The target was the bacterial RNA-binding protein KhpA: MREFLEFVVRQLVDSPDEAIITEIPSGKTIIFRLQLRQSDIGRVIGRNGQTIQAIRALLSSSASRHGQRAALEIVE

The starting antibody Fv was: VH: QVQLVQSGAEVKKPGASVKVSCKASGYYFTWGHIHWVRQAPGQGLEWMGYIDPKEGDTKYNEKFKGKATMTSDTSASTAYMELSSLRSDDTAVYYCARPQLGSLTGFRYWGQGTTVTVSS VL: DIVMTQSPSTLSASVGDRVTITCKASQSVDEELAWYQQKPGKAPKLLISDFDILKSGVPSRFSGSGSGTEFTLTISSLQPDDFATYFCQQSKDESFTFGQGTKLEIK

Predicted starting complex, target first:
Amino acid sequence: MREFLEFVVRQLVDSPDEAIITEIPSGKTIIFRLQLRQSDIGRVIGRNGQTIQAIRALLSSSASRHGQRAALEIVE
Amino acid sequence: QVQLVQSGAEVKKPGASVKVSCKASGYYFTWGHIHWVRQAPGQGLEWMGYIDPKEGDTKYNEKFKGKATMTSDTSASTAYMELSSLRSDDTAVYYCARPQLGSLTGFRYWGQGTTVTVSS
Amino acid sequence: DIVMTQSPSTLSASVGDRVTITCKASQSVDEELAWYQQKPGKAPKLLISDFDILKSGVPSRFSGSGSGTEFTLTISSLQPDDFATYFCQQSKDESFTFGQGTKLEIK
């Protein structure tokens, strides 16, 4: 899950060195907190939120196969 | 810090219209949908709809179609909701709200609310 | 439309009590459930998103649980600041429906 998220985010942003992913366990859920350069936040969100919704859907599917749940948060 | 600041209270007569504003600051206005929520006196919360400020796309709760019109002005970082043909049962507090970016559920940021009073 | 039903409508409790508020959906909302606290004259405050994710700045005595159609908000040891009205909200398929609210009153 982390490696997938890291790969996708680095492909979407202009400043991959500033993209920080923090994993926070919360019971049966893993929260992925994404800190980005402010100019890159829009690139991860995508038009009408389509990009971030796709990322969330794939994370959720991957987590479910391993008996887990995943949540995604962008640091604002 | 993210802030949503709404226009002041309004007193209207039946049949009039009102336009409530919601000015966003502390983030780029086009990053998230602005939702509108109504609360009649002593009542619960009702979702009215949202606007996507980037594209101007809207989705309305069916109950408020034809009553509410949601617009935005990206140059002013401001969302608007207009209520037409006001009736006394439109008396309520109207909130704008925005989810946290990346989250599936929940409105993290709320305006202070705008009281609209419709009386003859 | 998905109907959200909260129970109880009013709850009387004392400081230090463990309280539980239930929210039932008319159909599955998956994990797309939020909880809010609202005090008179104020906007709602988001406590929990995704049914069990506690938001930053919310005291750890608040917790959420449930799945699918039935969800609970628990306050493990009630504090004076916790007397308020609580709402659940579902957001499945860009449908946004609140429960009718639960007023938590001092006994």

Numbering is sequential along each chain. Binder residues carry VH or VL, and all others belong to the target. The site spanned a helical face bearing Q38, I41, G42, I45 and R56, a loop containing R47 and N48, and strands that included I31 and the stretch from R69 toward the terminal E76. At the start, VH W31 lay on the helical face, VH L101 sat against I45, I74 and E76, and VH L104 met R56. Salt bridges joined VH E55 to R47, VH R98 to E76, VL K55 to E73, and VL E31 and VL D52 to R69. Every structure and ranking here was computed, and none was measured at the bench.

The first design, VH K54->E, ranked better than the start and became the baseline, the running best on which further substitutions were made. The lysine had made no lasting contact, whereas the glutamate hydrogen bonded to the backbone of N48. A carboxylate can accept a bond from a backbone amide, as lysine cannot, and probably also suited a loop carrying the positive R47.

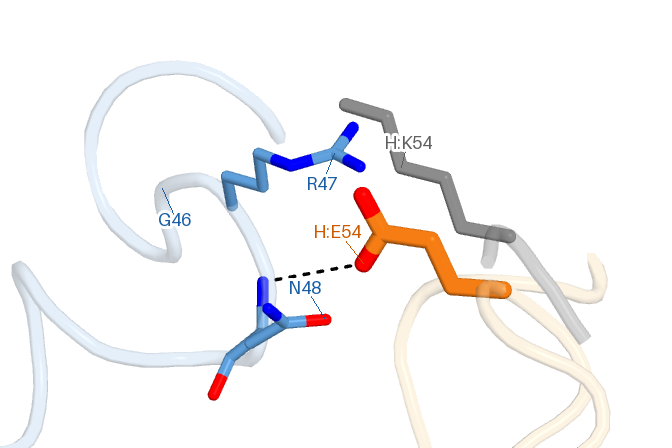
VH K54->E beside G46, R47 and N48, with the old side chain gray, the new one orange and target residues blue. Here and below, any dashes link polar atoms that lie close in one sampled model; some don't hold up in repeat predictions, and the text doesn't count them.

VL E31->D ranked about the same and was not kept. In the baseline the glutamate rested against R69, and the shorter aspartate did so while also forming a salt bridge. Either acid seemed an adequate partner for this arginine.

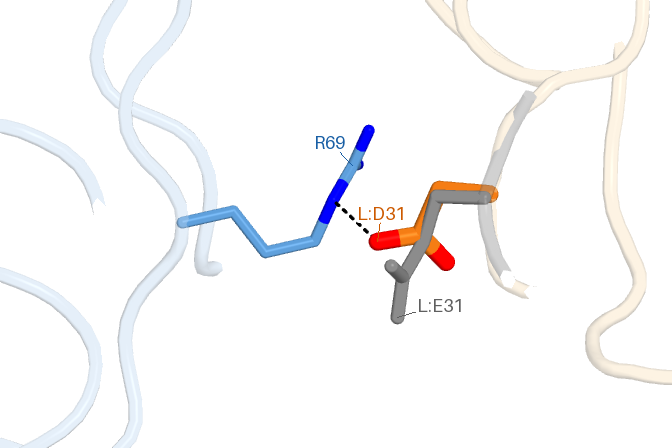
VL E31->D next to target R69.

Combining VH E54->V, VH R98->N and VH Y109->F gave a design that ranked far worse. The old residues had supplied the bond to the N48 backbone, the salt bridge to E76 and packing against E76, respectively. The new complex could not be modelled reliably, so its contacts were unknown. Losing those polar partners was a plausible cause, but no single substitution could be blamed.

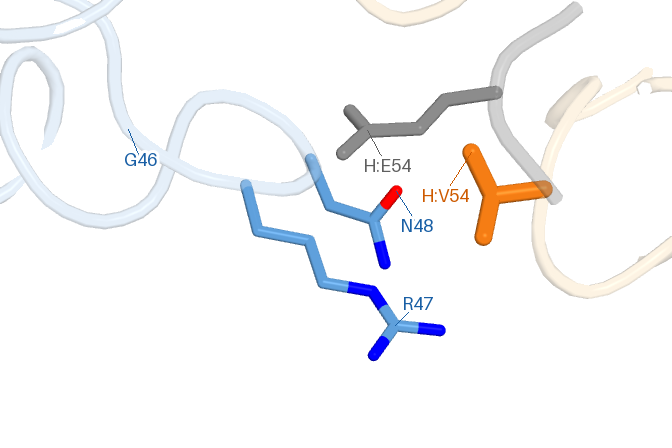
VH E54->V with target G46, R47 and N48.

With VH W31->Y, the design ranked better and took over as the baseline. Tyrosine covered I41, G42 and I45 as tryptophan had, and added hydrogen bonds to the backbone of Q38, S39 and G42. Nearby, the VH G26 backbone bonded to Q38 and VH Y28 settled against Q38 and S39, although VH E54 and VH E55 let go of N48. Glycine leaves a helix backbone exposed, which probably suited a flat ring with a polar tip.

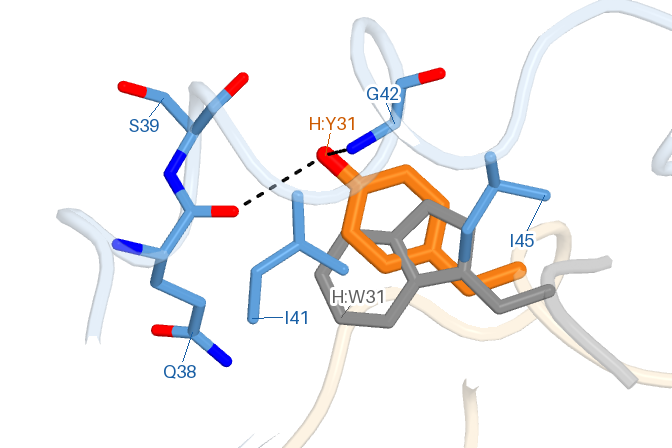
VH W31->Y with target Q38, S39, I41, G42 and I45.

VH L101->K ranked far worse. The leucine had nestled against I45, I74 and E76, while its backbone paired with that of I74 and bonded to E76. With lysine, the prediction gave no dependable placement of the binder. The likely difficulty was burying a charge against isoleucines.

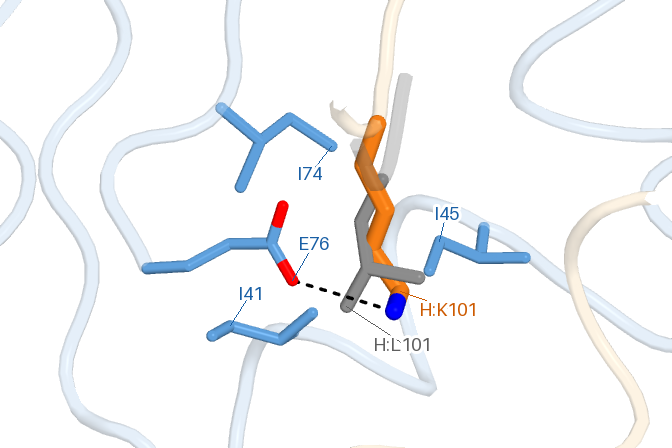
VH L101->K among target I41, I45, I74 and E76.

The design carrying VH Y28->L ranked worse. Tyrosine had lain against Q38 and S39, but leucine found no stable contact. The VH G26 bond to Q38 and the VH L101 contact with I45 also disappeared, suggesting that the effect spread beyond the substituted side chain.

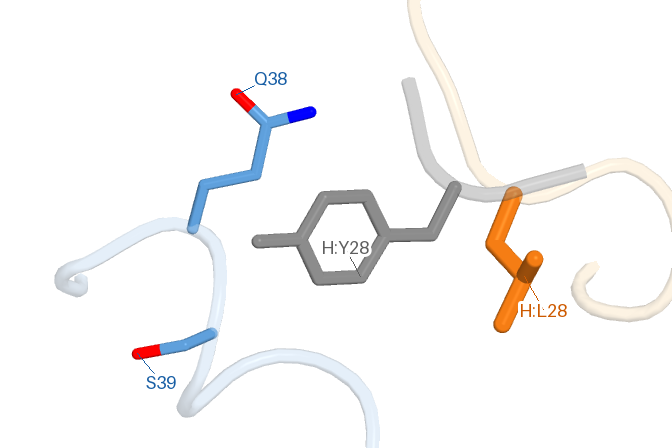
VH Y28->L near target Q38 and S39.

Together, VH Y28->I, VH H33->P and VH E55->D left the ranking essentially unchanged, and the baseline stood. The isoleucine retained contact with Q38 but not S39, and VH position 33 stayed off the target. The aspartate gave up the R47 salt bridge and only grazed N48. VH E54 regained its bond to the N48 backbone as VH G26 lost its bond to Q38, so gains and losses may have cancelled.

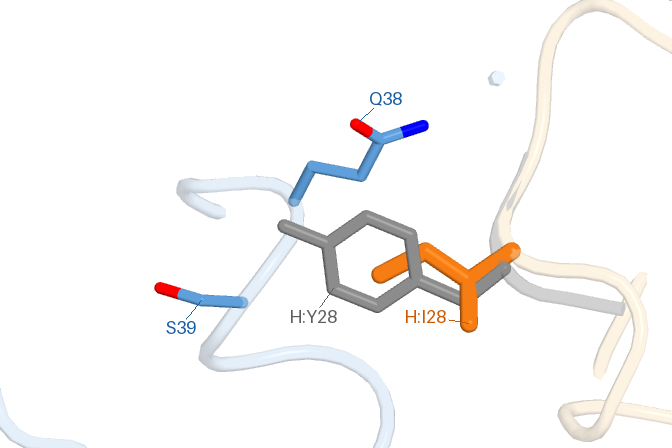
VH Y28->I near target Q38 and S39.

Next came VH L101->Q, which ranked far worse. Glutamine reproduced the leucine's packing and backbone bonds, while elsewhere VH Y31 lost its bond to Q38 and VH E54 gained one to N48. These contacts hardly explained so large a drop. More likely, an amide could fill the space against I45 and I74 but was poorly repaid for shedding its water there.

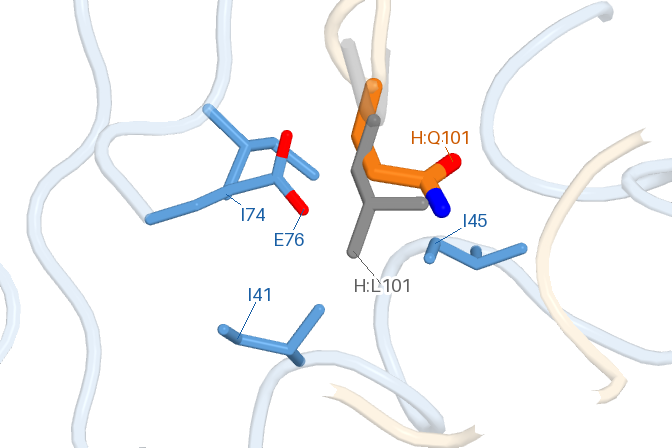
VH L101->Q among target I41, I45, I74 and E76.

The substitution VH Y31->F ranked worse. The ring still covered I41, G42 and I45, but the bonds to the backbone of Q38, S39 and G42 were gone. VH G26 also lost Q38, VH Y28 lost S39 and VH Q100 lost its bond to I74. Since the side chains differ only by a hydroxyl, this was good evidence that tyrosine's predicted advantage lay in that group.

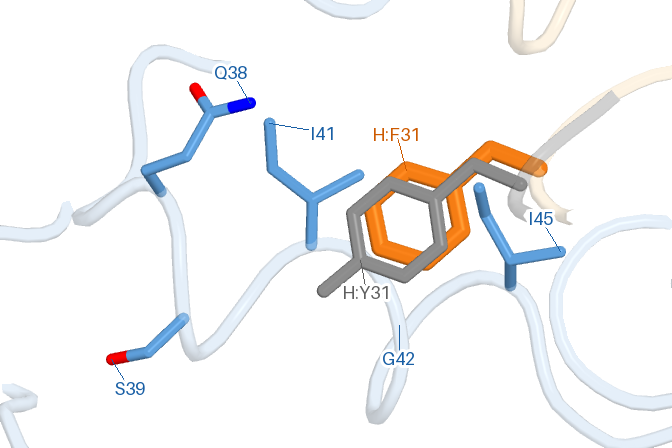
VH Y31->F with target Q38, S39, I41, G42 and I45.

A design with VH L101->V, VH L104->T and VL K55->R ranked worse. Valine kept the leucine's packing partners but lost the backbone pairing with I74. Threonine gave up an already marginal contact with R56, and arginine preserved the salt bridge to E73. The shorter, branched valine was a reasonable suspect, although it was not tested alone.

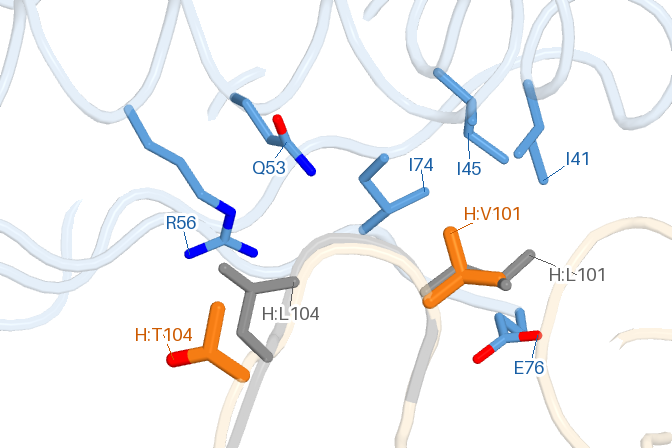
VH L101->V and VH L104->T with target I45, R56, I74 and E76.

When VH Y28->L, VH L104->Y, VH Y109->W and VL F51->L were made together, the result ranked worse. VH Y104 lay against R56 and hydrogen bonded to it, where leucine had only brushed it. However, VH L28 left Q38 and S39, VH W109 kept little of the contact with E76, and VL L51 little of that with R69. Bonds to Q38 and I74 were lost elsewhere too, so any benefit at R56 was apparently outweighed.

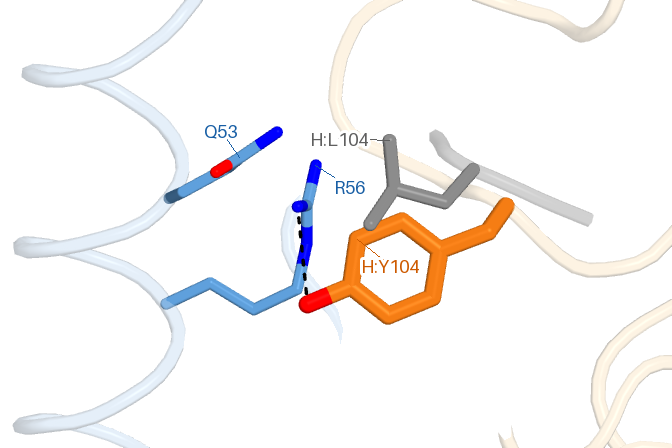
VH L104->Y beside target Q53 and R56.

VH Y27->W, VH Y28->P and VH L101->N, as a set, ranked far worse. The binder shifted on the target. Tryptophan reached I41, I45 and E76, where tyrosine had only skimmed Q38 and E76, while proline lost Q38 and S39. Asparagine still touched the leucine's partners and bonded to I74 and E76, but without the backbone pairing, and VH Y31 lost its bonds to Q38 and G42. Another polar residue at VH position 101 fitted the earlier pattern, though the other substitutions may have contributed.

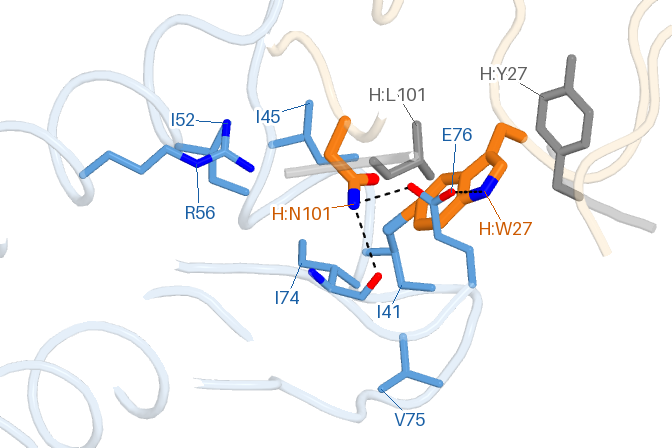
VH L101->N and VH Y27->W with target I41, I45, I74 and E76.

The combination of VH F29->I, VH D52->N and VH S103->T ranked better, and all three were carried forward. Asparagine hydrogen bonded to N48, which the aspartate had scarcely reached, and VH E54 recovered its bond to the N48 backbone. Threonine leaned on E73, whereas serine had only grazed R56 and L72. VH position 29 had no steady contact before or after, and VH Y28 came away from Q38 and S39. Closer engagement of N48 and E73 plausibly helped, but the credit could not be divided.

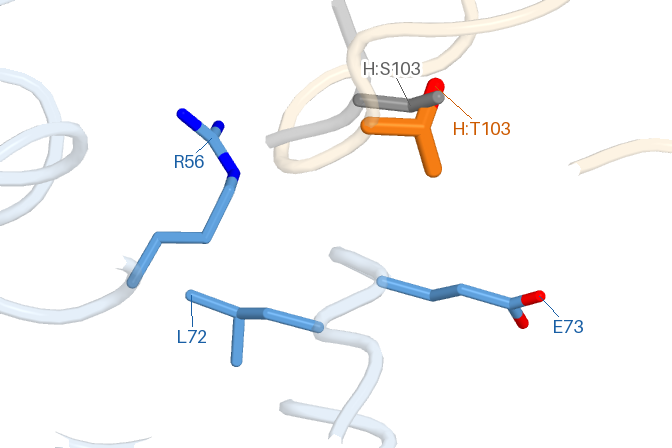
VH S103->T with target R56, L72 and E73.

Against this new baseline, VH L101->V with VL D52->N and VL I53->V ranked worse. This time VH V101 retained both the packing and the backbone bonds. VL N52 exchanged the R69 salt bridge for a bond from its backbone to S26, and VL V53 kept I31 but lost T29. Removing a charge and trimming hydrophobic side chains could each have cost something, despite a new backbone pairing between VH T103 and L72.

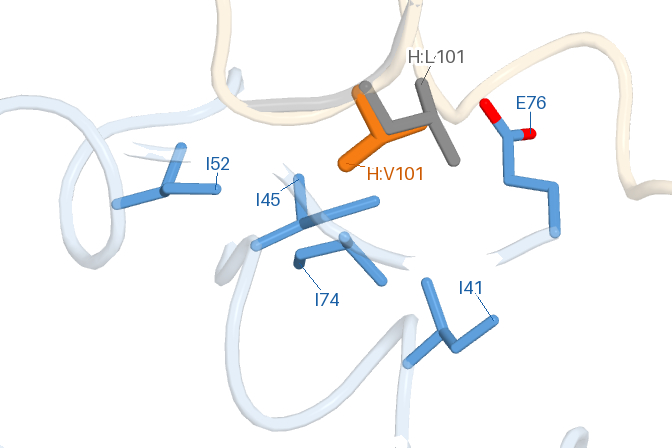
VH L101->V among target I41, I45, I52, I74 and E76.

VH R108->Y ranked level with the baseline and was not retained. Neither side chain had a lasting contact with the target. VH Q100 lost its packing against E73 and its bond to the I74 backbone, apparently at little cost.

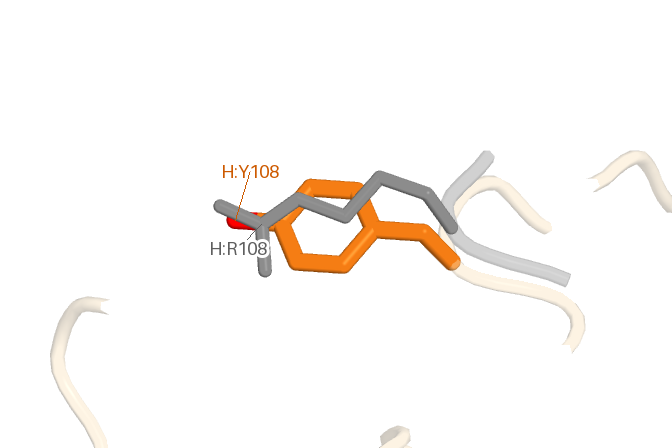
VH R108->Y, with no target residue close enough to be drawn.

Substituting VH L104->E made no appreciable difference to the ranking, so leucine stayed. Leucine had rested on R56, whereas glutamate hardly reached it, and VH T103 lost contact with E73. Placing an acid near an arginine was not enough to produce a salt bridge.

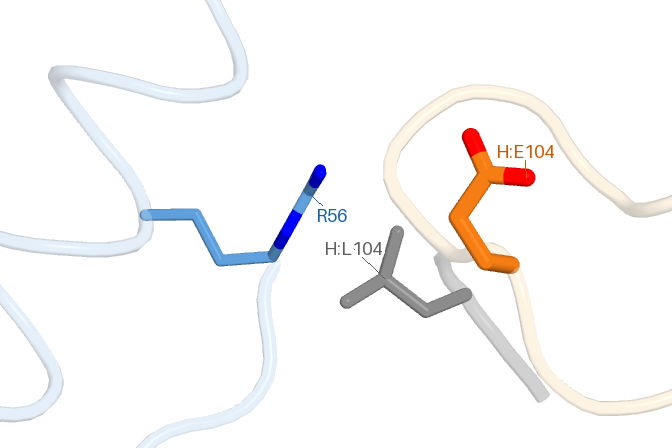
VH L104->E beside target R56.

The design combining VH E55->D, VH P99->L, VH L104->T and VL E31->D ranked better and became the baseline. VH D55 hydrogen bonded to N48, where glutamate had only brushed R47 and N48. VH T104 maintained the contact with R56, and VL D31 kept the R69 salt bridge without the packing. VH position 99 remained off the target, although replacing proline could have altered the loop, and VH Q100 lost its bond to I74. The N48 bond was the clearest new contact, but its contribution was not isolated.

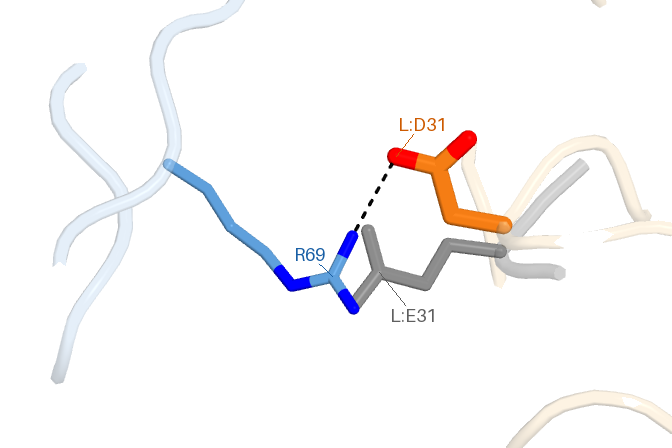
VL E31->D with target R69.

The reversal VL D31->E ranked about the same, and aspartate was retained. Glutamate lay against R69 instead of forming the salt bridge. This agreed with the earlier exchange of these acids and suggested that the preceding gain came from the VH substitutions.

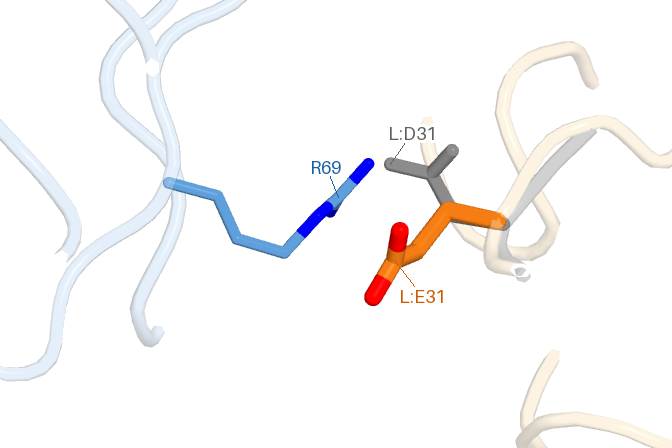
VL D31->E with target R69.

The best design overall ranked far better than the start and had a confidently predicted interface. It carried VH F29->I, VH W31->Y, VH D52->N, VH K54->E, VH E55->D, VH P99->L, VH S103->T, VH L104->T and VL E31->D.

Its sequence was: VH: QVQLVQSGAEVKKPGASVKVSCKASGYYITYGHIHWVRQAPGQGLEWMGYINPEDGDTKYNEKFKGKATMTSDTSASTAYMELSSLRSDDTAVYYCARLQLGTTTGFRYWGQGTTVTVSS VL: DIVMTQSPSTLSASVGDRVTITCKASQSVDDELAWYQQKPGKAPKLLISDFDILKSGVPSRFSGSGSGTEFTLTISSLQPDDFATYFCQQSKDESFTFGQGTKLEIK

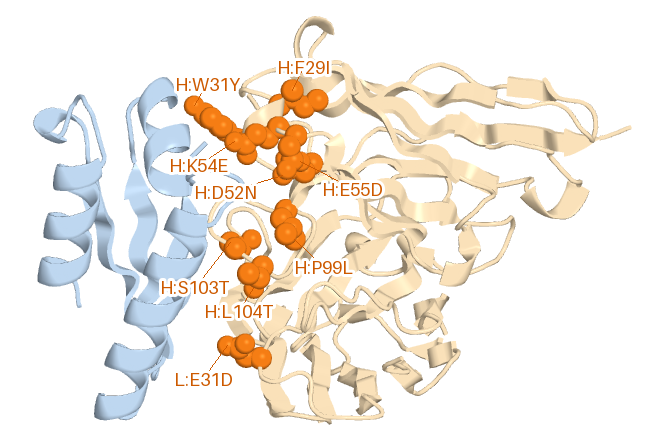
The whole final complex, with the target pale blue, the binder pale orange and side chains that differ from the start as orange spheres.

Above all, the predictions favored leucine at VH 101 and tyrosine at VH 31. The leucine supplied a nonpolar side chain against I45 and I74 while its backbone paired with the target strand. Lysine and glutamine there ranked far worse, and designs containing asparagine or valine also lost ground, though always alongside other substitutions. The tyrosine covered I41, G42 and I45 and bonded to the helix backbone, outranking both tryptophan and phenylalanine.

Around that core, the predictions favored hydrogen bonding partners for N48, namely VH N52, VH E54 and VH D55, of which only the glutamate was shown to help alone. The best design also kept complementary charges, with VH R98 at E76, VL K55 at E73 and an acid at VL 31 facing R69, along with packing from VL F51 on R69 and VL I53 on T29 and I31. There was some freedom at VH 104 and VH 108, and in the choice of acid at VL 31. The predictions argued against putting polarity at VH 101, removing the VH Y31 hydroxyl or placing leucine at VH 28, and, less certainly, against neutralizing the charged partners of E76 and R69.